Researcher: The target is a tail assembly chaperone from Arequatrovirus: MASYSLDDIRAAADAKYSSTDITVDEKTTARLLNPLRLSKEKREELQGIQDRMDSEGVDQEALLAEAIMIVVDHPVKGKALLKAVAGDLAVLAQIFNTYIEGAQVGEASASAA

The starting nanobody, numbered sequentially along its chain, is: QVQLQESGGGLVQAGGSLRLSCAASAALSDILYVGWYRQAPGKERAAAAAAFGQLFTSAADSVKGRFTISRDNAKNTVYLQMNSLKPEDTAVYYCAAIVVDRSSTKYWGQGTQVTVSS

Predicted complex (target, then binder):
């Protein structure tokens, strides 16, 4: 008969819906949380960024920085990451792509309202 | 320049399903935002479903629970799975993408017709 503790279930979820960890320096790792680990409020904030991304001529650097701040585990670590990136759009885009690819498994669809 | 080409449209009876495809000439890793839009006769083009990357998706209220956006990076293709189709879903469907660049230019496909008969 199978019996699972809540801690066992949490460990399985942590492994399956893992974060994307970006080491900024020896003291700082910014952890970008899998979307299933975000609060409802944070998911709604990302929706707002998506709506703004629909406009031509949008400031991609600002929007990607905002997206990182929404998904990071701690704001101080997100700010440290963004400071180290120093406005390099290519690096921001690569951070975002790495995050997206790592979070692909089982992620929300347009039907998940 | 990014080229987008839709396919998979056609005639389907109400309650049926279709999967639209949008083939991109650029790697999807260079595409920041992708959306499916539709334009019904006599109406303005409106968003049907969108994805920021492939992580955060949205759908218009009228299609929630029925339409699902997804992508296959290996094929540089974005999909719109349309289930439980209704006559009011009849429209020309377009895909659009915004790539990573300072101009944030939006690129459009030429559209594919979806017709849902009652």
């Amino acid at each position: 008969m199978a019996s699972y503790s809540l801690d066992d279930i949490r460990a399985a979820a942590d492994a399956k819906y893992s974060s994307t960890d970006i080491t900024v320096d020896e003291k700082t790792t910014a952890r970008l949380l899998n979307p299933l680990r975000l609060s409802k409020e944070k998911r709604e904030e990302l929706q707002g960024i998506q709506d703004r991304m629909d406009s031509e001529g949008v400031d991609q650097e600002a929007l990607l920085a905002e997206a990182i701040m929404i998904v990071v585990d701690h704001p101080v670590k997100g700010k440290a990451l963004l400071k180290a990136v120093a406005g390099d759009l290519a690096v921001l885009a690569q951070i975002f792509n790495t995050y997206i690819e790592g979070a692909q498994v089982g992620e929300a669809s347009a039907s998940a309202a | 320049q990014v080229q987008l080409q839709e396919s998979g449209g056609g005639l389907v009876q109400a309650g049926g399903s279709l999967r639209l495809s949008c083939a991109a000439s650029a790697a999807l890793s260079d595409i920041l935002y992708v959306g499916w839009y539709r334009q019904a006769p006599g109406k303005e083009r409106a968003a049907a479903a969108a994805a920021f990357g492939q992580l955060f998706t949205s759908a218009a209220d009228s299609v929630k629970g029925r339409f699902t956006i997804s992508r296959d990076n290996a094929k540089n293709t974005v999909y719109l799975q349309m289930n439980s189709l209704k006559p009011e879903d009849t429209a020309v469907y377009y895909c659009a993408a915004i790539v990573v660049d300072r101009s944030s230019t939006k690129y459009w496909g030429q559209g594919t017709q979806v017709t849902v008969s009652s």

How does it sit?

Modeller: All three CDR loops meet a largely helical surface. The binder's Leu32, Phe52, Leu55, Phe56 and Val100 cover hydrophobic patches, while its Tyr33, Tyr37 and Lys106 make polar contacts with target Asp54. Every structure and outcome here is computed, not measured.

Researcher: Is predicted binding worse or better with Ser29→Asn/Gly53→Leu?

Modeller: Better, so both carry forward. In CDR1, position 29 loses its backbone hydrogen bond to target Asn97. In CDR2, leucine rests against target Phe96, which glycine only grazed. Added hydrophobic burial may explain the gain, but neither swap is isolated.

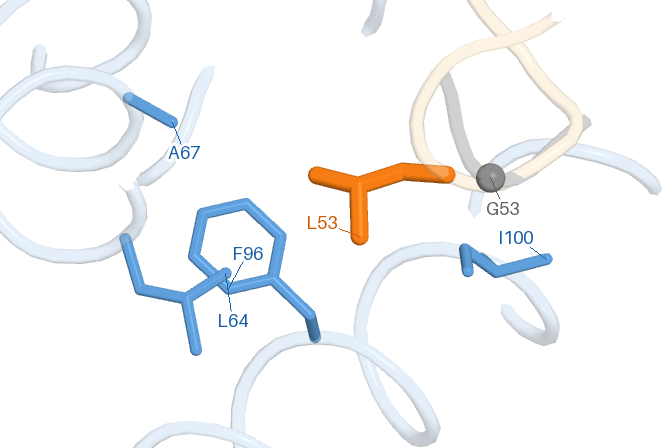
Gly53→Leu near target Leu64 and Phe96, with the old side chain gray, the new one orange and target residues blue. Only one of the repeated predictions is pictured each time, with dashes for its possible hydrogen bonds; the text goes by what most predictions agree on, which may be fewer bonds.

Researcher: Does Phe56→Leu gain or lose affinity against the best design so far?

Modeller: It loses predicted affinity. This CDR2 ring spans target Pro35, Leu46 and Tyr99, whereas leucine reaches only Leu46. The patch seems to need a broader side chain.

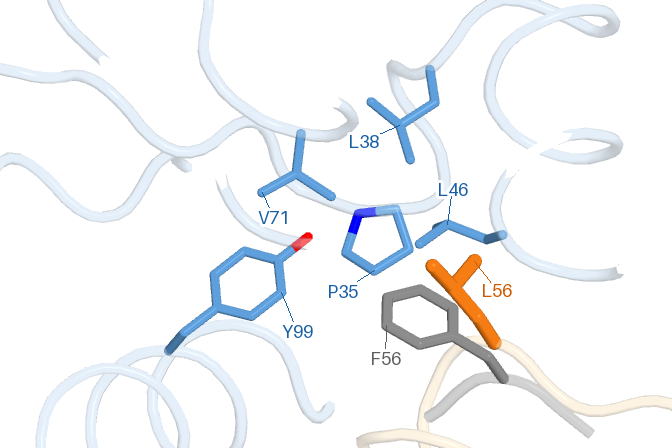
Phe56→Leu with target Pro35, Leu46 and Tyr99.

Researcher: Will Phe52→Tyr let the binder engage more strongly?

Modeller: No, less strongly in the model. This CDR2 phenylalanine nestles among target Leu46, Ile49, Gln50, Met53, Leu63 and Ala67. Tyrosine keeps only Gln50 and Met53, and the binder shifts. Its hydroxyl probably fits poorly in so nonpolar a pocket.

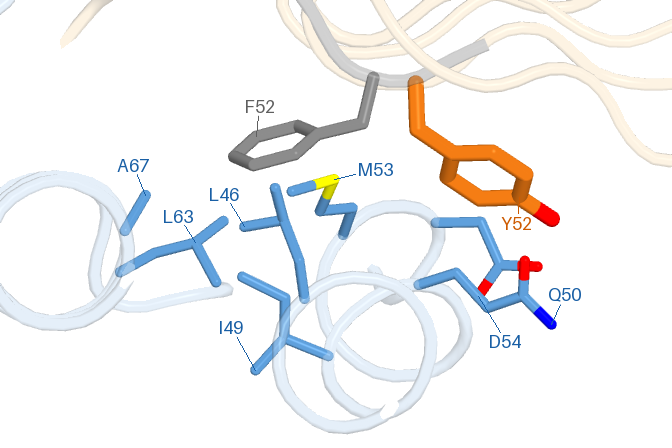
Phe52→Tyr with target Leu46, Ile49, Met53 and Ala67.

Researcher: Does Phe56→Ile/Ile98→Ser enhance affinity?

Modeller: No, predicted affinity is greatly diminished, and the binder has no reliable placement. The swaps remove the ring at 56 and a CDR3 isoleucine touching target Met53. Either loss of hydrophobic surface could matter.

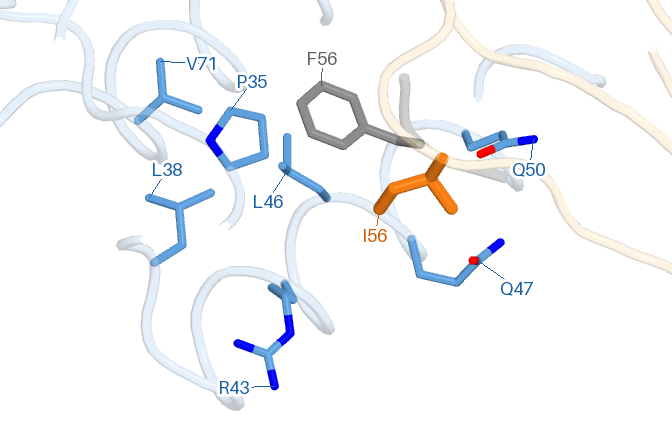
Phe56→Ile with target Pro35, Leu38 and Leu46.

Researcher: Any binding benefit from Tyr33→Phe/Ile98→Pro?

Modeller: None, it's a large predicted liability. Both original residues touch target Met53, and the variant's position is too uncertain to show new contacts. Proline might distort CDR3, but the lost hydroxyl in CDR1 could also contribute.

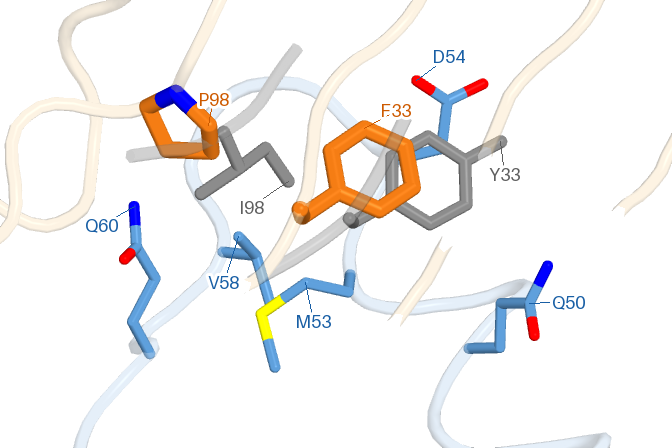
Tyr33→Phe/Ile98→Pro with target Met53, Asp54 and Gln60.

Researcher: Is binding worse or better with Phe56→Met/Ile98→Glu?

Modeller: Worse, as predicted here. Glutamate still touches target Met53 and adds a hydrogen bond to Gln60. Methionine, however, keeps only target Leu46, as leucine did, so the missing ring is a plausible cause.

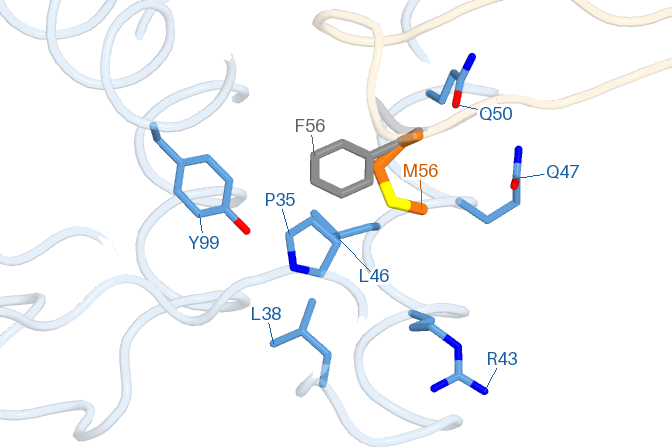
Phe56→Met with target Pro35, Leu46 and Tyr99.

Researcher: Does Leu32→Tyr/Leu55→Val gain or lose affinity?

Modeller: It is expected to lose affinity. In CDR1, tyrosine gains target Met53 and a hydrogen bond to Gln60 but gives up Leu64. In CDR2, the shorter valine trades target Tyr99, Ile100, Ala103 and Gln104 for Pro35. The lost packing may outweigh the new bond.

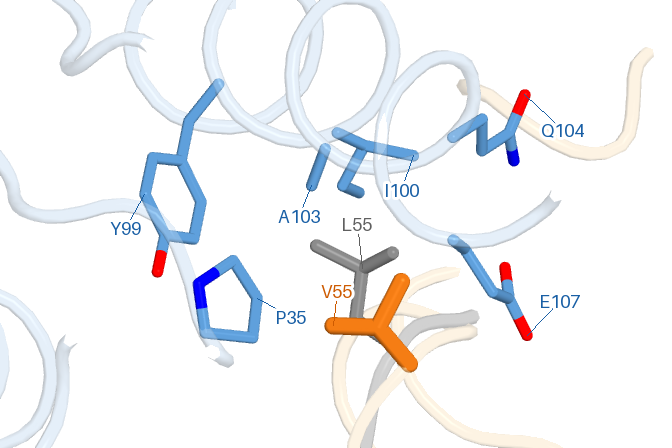
Leu55→Val with target Pro35, Tyr99, Ile100 and Ala103.

Researcher: Will Thr57→Ile/Val100→Ile make it engage more strongly?

Modeller: Yes, more strongly in the prediction, making this the best design so far. In CDR2, position 57 goes from brushing target Gln50 to touching Ser109. In CDR3, the binder's Ile100 keeps target Leu89 and Ala93 and also reaches Leu64. Its extra carbon may fill that patch better, though either swap could be responsible.

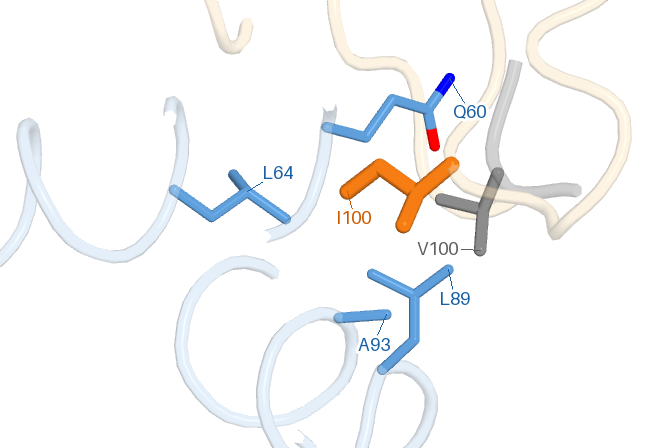
Val100→Ile with target Leu64, Leu89 and Ala93.

Researcher: Does Gln54→Gly/Ile57→Thr enhance affinity?

Modeller: No, computed affinity is diminished. Glycine gives up this CDR2 glutamine's contact with target Ile100. Threonine leaves target Ser109, and its backbone hydrogen-bonds to Gln47. Reduced packing or a floppier loop could explain the loss.

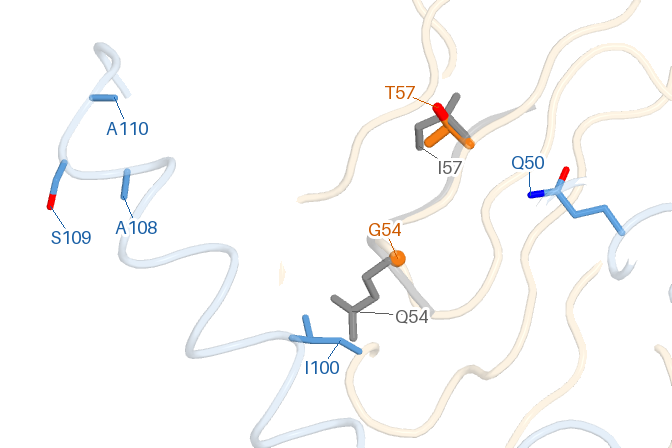
Gln54→Gly/Ile57→Thr with target Gln50, Ile100 and Ser109.

Researcher: Any benefit from Ala59→Gln/Ile100→Trp?

Modeller: None, the predicted cost is large, and no dependable arrangement emerges. The binder's Ala59 has no consistent target contact to lose, so suspicion falls on tryptophan, which may be too bulky between target Leu64, Leu89 and Ala93.

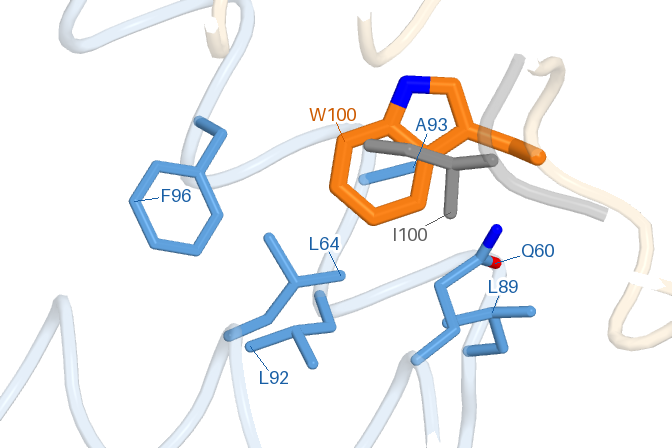
Ile100→Trp with target Leu64, Leu89 and Ala93.

Researcher: Is binding worse or better with Ser58→Asp/Ile100→Asn?

Modeller: Far worse in the model, which cannot place the binder with confidence. Asparagine puts a polar group where isoleucine meets that same hydrophobic patch. Aspartate adds charge where a CDR2 serine skims target Gln47 and Gln50. Either could be unfavorable.

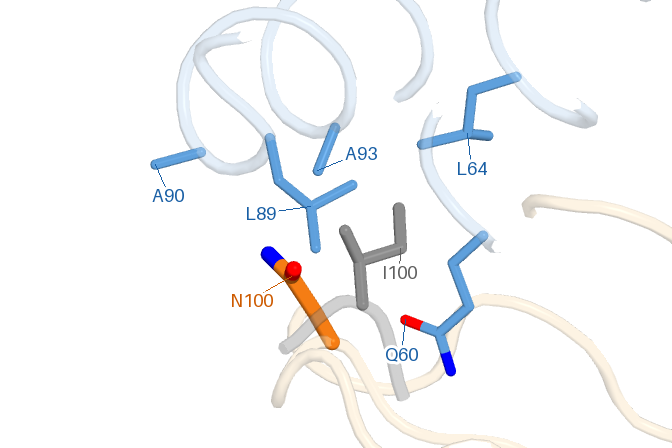
Ile100→Asn with target Leu64, Leu89 and Ala93.

Researcher: Does Ser104→Phe gain or lose affinity?

Modeller: It loses a great deal of predicted affinity, and the docking becomes uncertain. This CDR3 serine hydrogen-bonds to the backbone of target Val58. Phenylalanine's side chain cannot make that bond and may also crowd the loop.

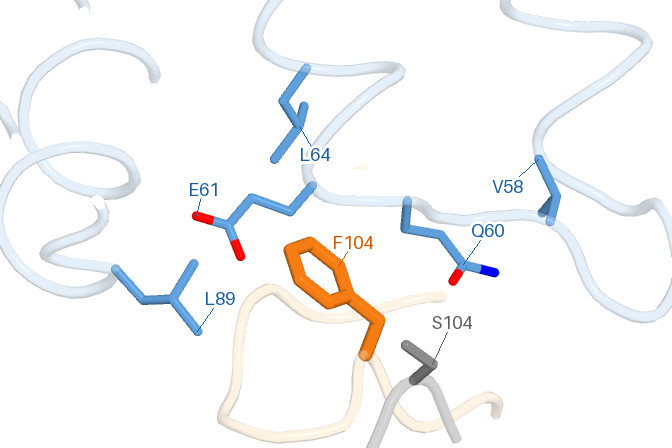
Ser104→Phe with target Val58, Gln60 and Glu61.

Researcher: Will Tyr33→Arg let it engage more strongly?

Modeller: Yes, it is predicted to, and arginine carries forward. Like tyrosine, it lies against target Met53, but it adds a salt bridge to Asp54. A long chain with a positive tip seems suited to this greasy spot beside an acid. The binder's Ser58 and Ser104 also gain hydrogen bonds, to target Gln50 and Gln60 respectively.

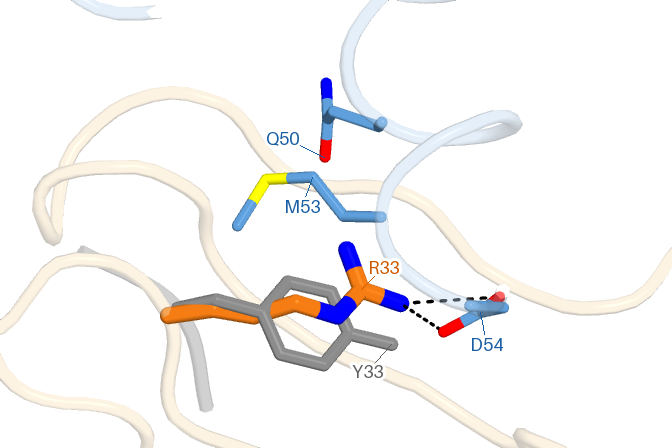
Tyr33→Arg with target Gln50, Met53 and Asp54.

Researcher: Does Arg33→Tyr/Ile57→Ser enhance affinity over the best design so far?

Modeller: No, modelled affinity is sharply diminished. Ile57 only skims the target in the current design, while serine hydrogen-bonds to the backbone of target Ser109 and Ala110. Those bonds apparently don't offset the losses, which include the salt bridge and binder Asp30's contacts with target Ala93 and Asn97.

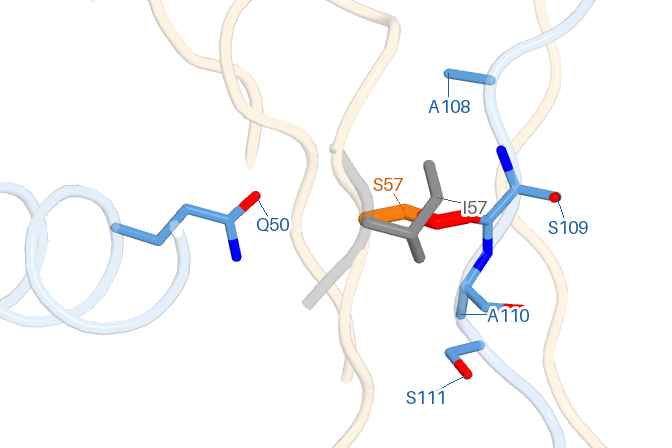
Ile57→Ser with target Gln50, Ser109 and Ala110.

Researcher: Any benefit from Phe52→Leu/Ile57→Gln?

Modeller: None, it's a major predicted liability. Leucine loses target Leu46 and Ala67, and the binder moves. Glutamine, like isoleucine, hardly meets the target, so an underfilled pocket at 52 is the likelier explanation.

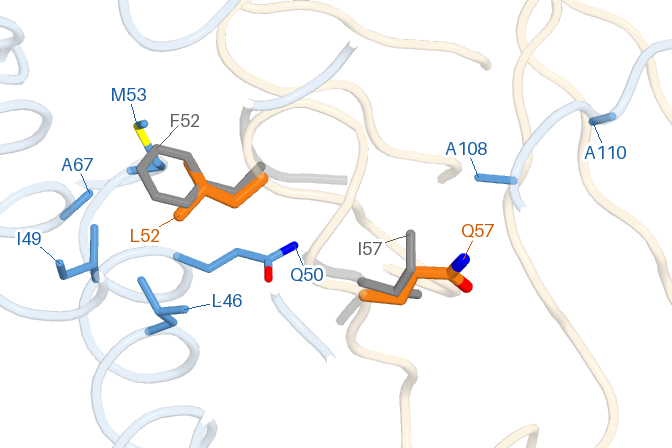
Phe52→Leu/Ile57→Gln with target Leu46, Gln50 and Ala67.

Researcher: Is binding worse or better with Arg33→Tyr/Phe56→Leu?

Modeller: Far worse by prediction, with no trustworthy bound structure. The swaps remove the salt bridge to target Asp54 and the ring covering Pro35, Leu38, Leu46 and Tyr99. Each residue fares better than its replacement in a single-swap comparison, so both losses probably count.

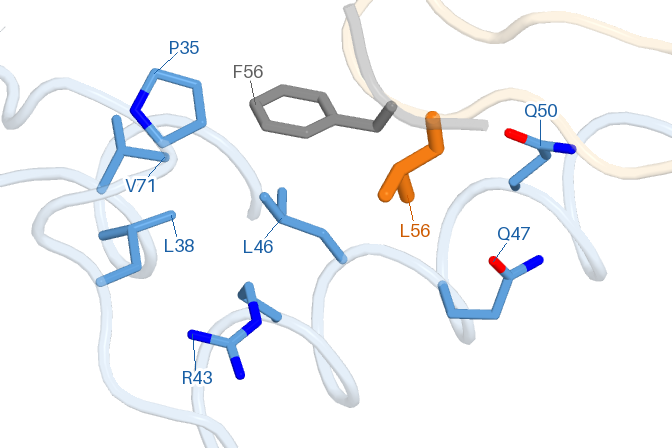
Phe56→Leu with target Pro35, Leu38 and Leu46.

Researcher: Does Arg33→Val/Arg102→Pro gain or lose affinity?

Modeller: It loses heavily in the prediction. Valine keeps target Met53 but cannot pair with Asp54, although the binder's Lys106 now does. Position 102 only grazes target Leu89 either way, but proline could reshape CDR3, so the cause is unresolved.

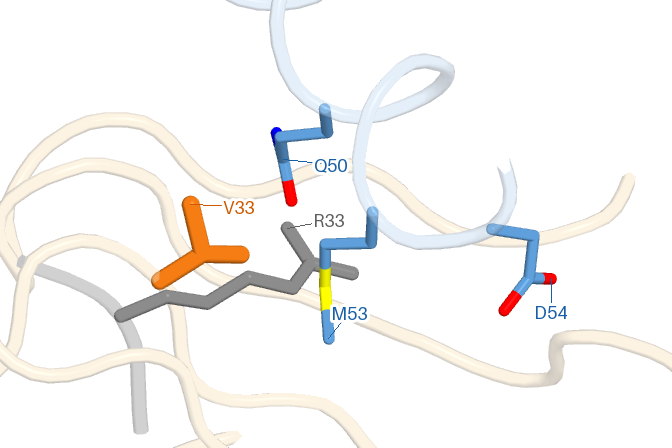
Arg33→Val with target Gln50, Met53 and Asp54.

Researcher: Will Arg33→Trp/Ile100→Val make it engage more strongly?

Modeller: No, much less strongly in the model. Tryptophan touches target Met53 without the salt bridge, and valine no longer reaches target Leu64. The binder's Asp30 also loses its hold on target Ala93 and Asn97. Both swaps may contribute.

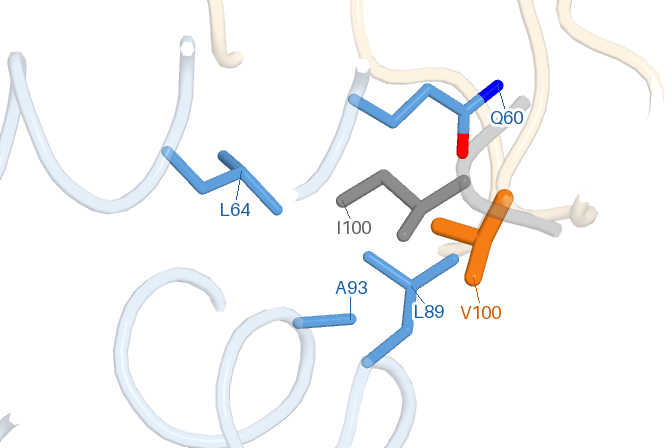
Ile100→Val with target Leu64, Leu89 and Ala93.

Researcher: Which design is best overall?

Modeller: The one carrying Ser29→Asn/Tyr33→Arg/Gly53→Leu/Thr57→Ile/Val100→Ile. It is predicted to bind far better than the start, with moderate confidence in its interface.

Its sequence is: QVQLQESGGGLVQAGGSLRLSCAASAALNDILRVGWYRQAPGKERAAAAAAFLQLFISAADSVKGRFTISRDNAKNTVYLQMNSLKPEDTAVYYCAAIVIDRSSTKYWGQGTQVTVSS

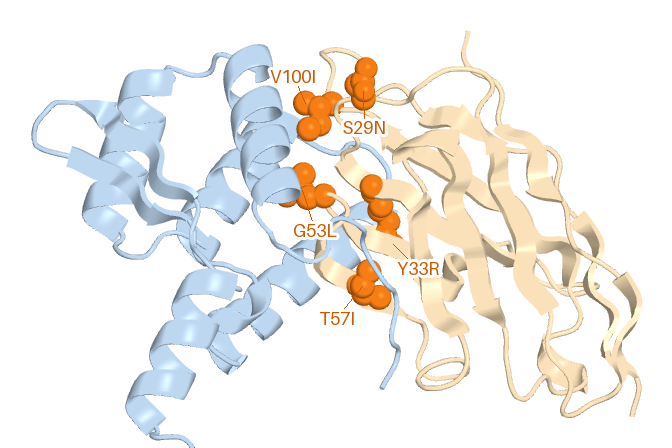
The whole final complex, with the target pale blue, the binder pale orange and side chains that differ from the start as orange spheres.

Researcher: What does this target want from a binder?

Modeller: The predictions favor well-fitted hydrophobic packing with polar anchors alongside. Single swaps give the clearest evidence. They support phenylalanine at binder position 52 for the pocket by target Ile49 and Ala67, phenylalanine at 56 across target Pro35, Leu46 and Tyr99, arginine at 33 beside target Asp54, and a small hydrogen-bonding serine at 104.

Paired swaps suggest, less firmly, leucines at binder positions 32, 53 and 55, and isoleucine at 100 against target Leu64, Leu89 and Ala93.

The predictions disfavor shrinking either phenylalanine, adding a hydroxyl at 52, dropping the charge at 33 or putting a bulky ring at 104. Very large or polar residues at 100 and prolines in CDR3 also look risky, and new hydrogen bonds don't reliably make up for lost packing.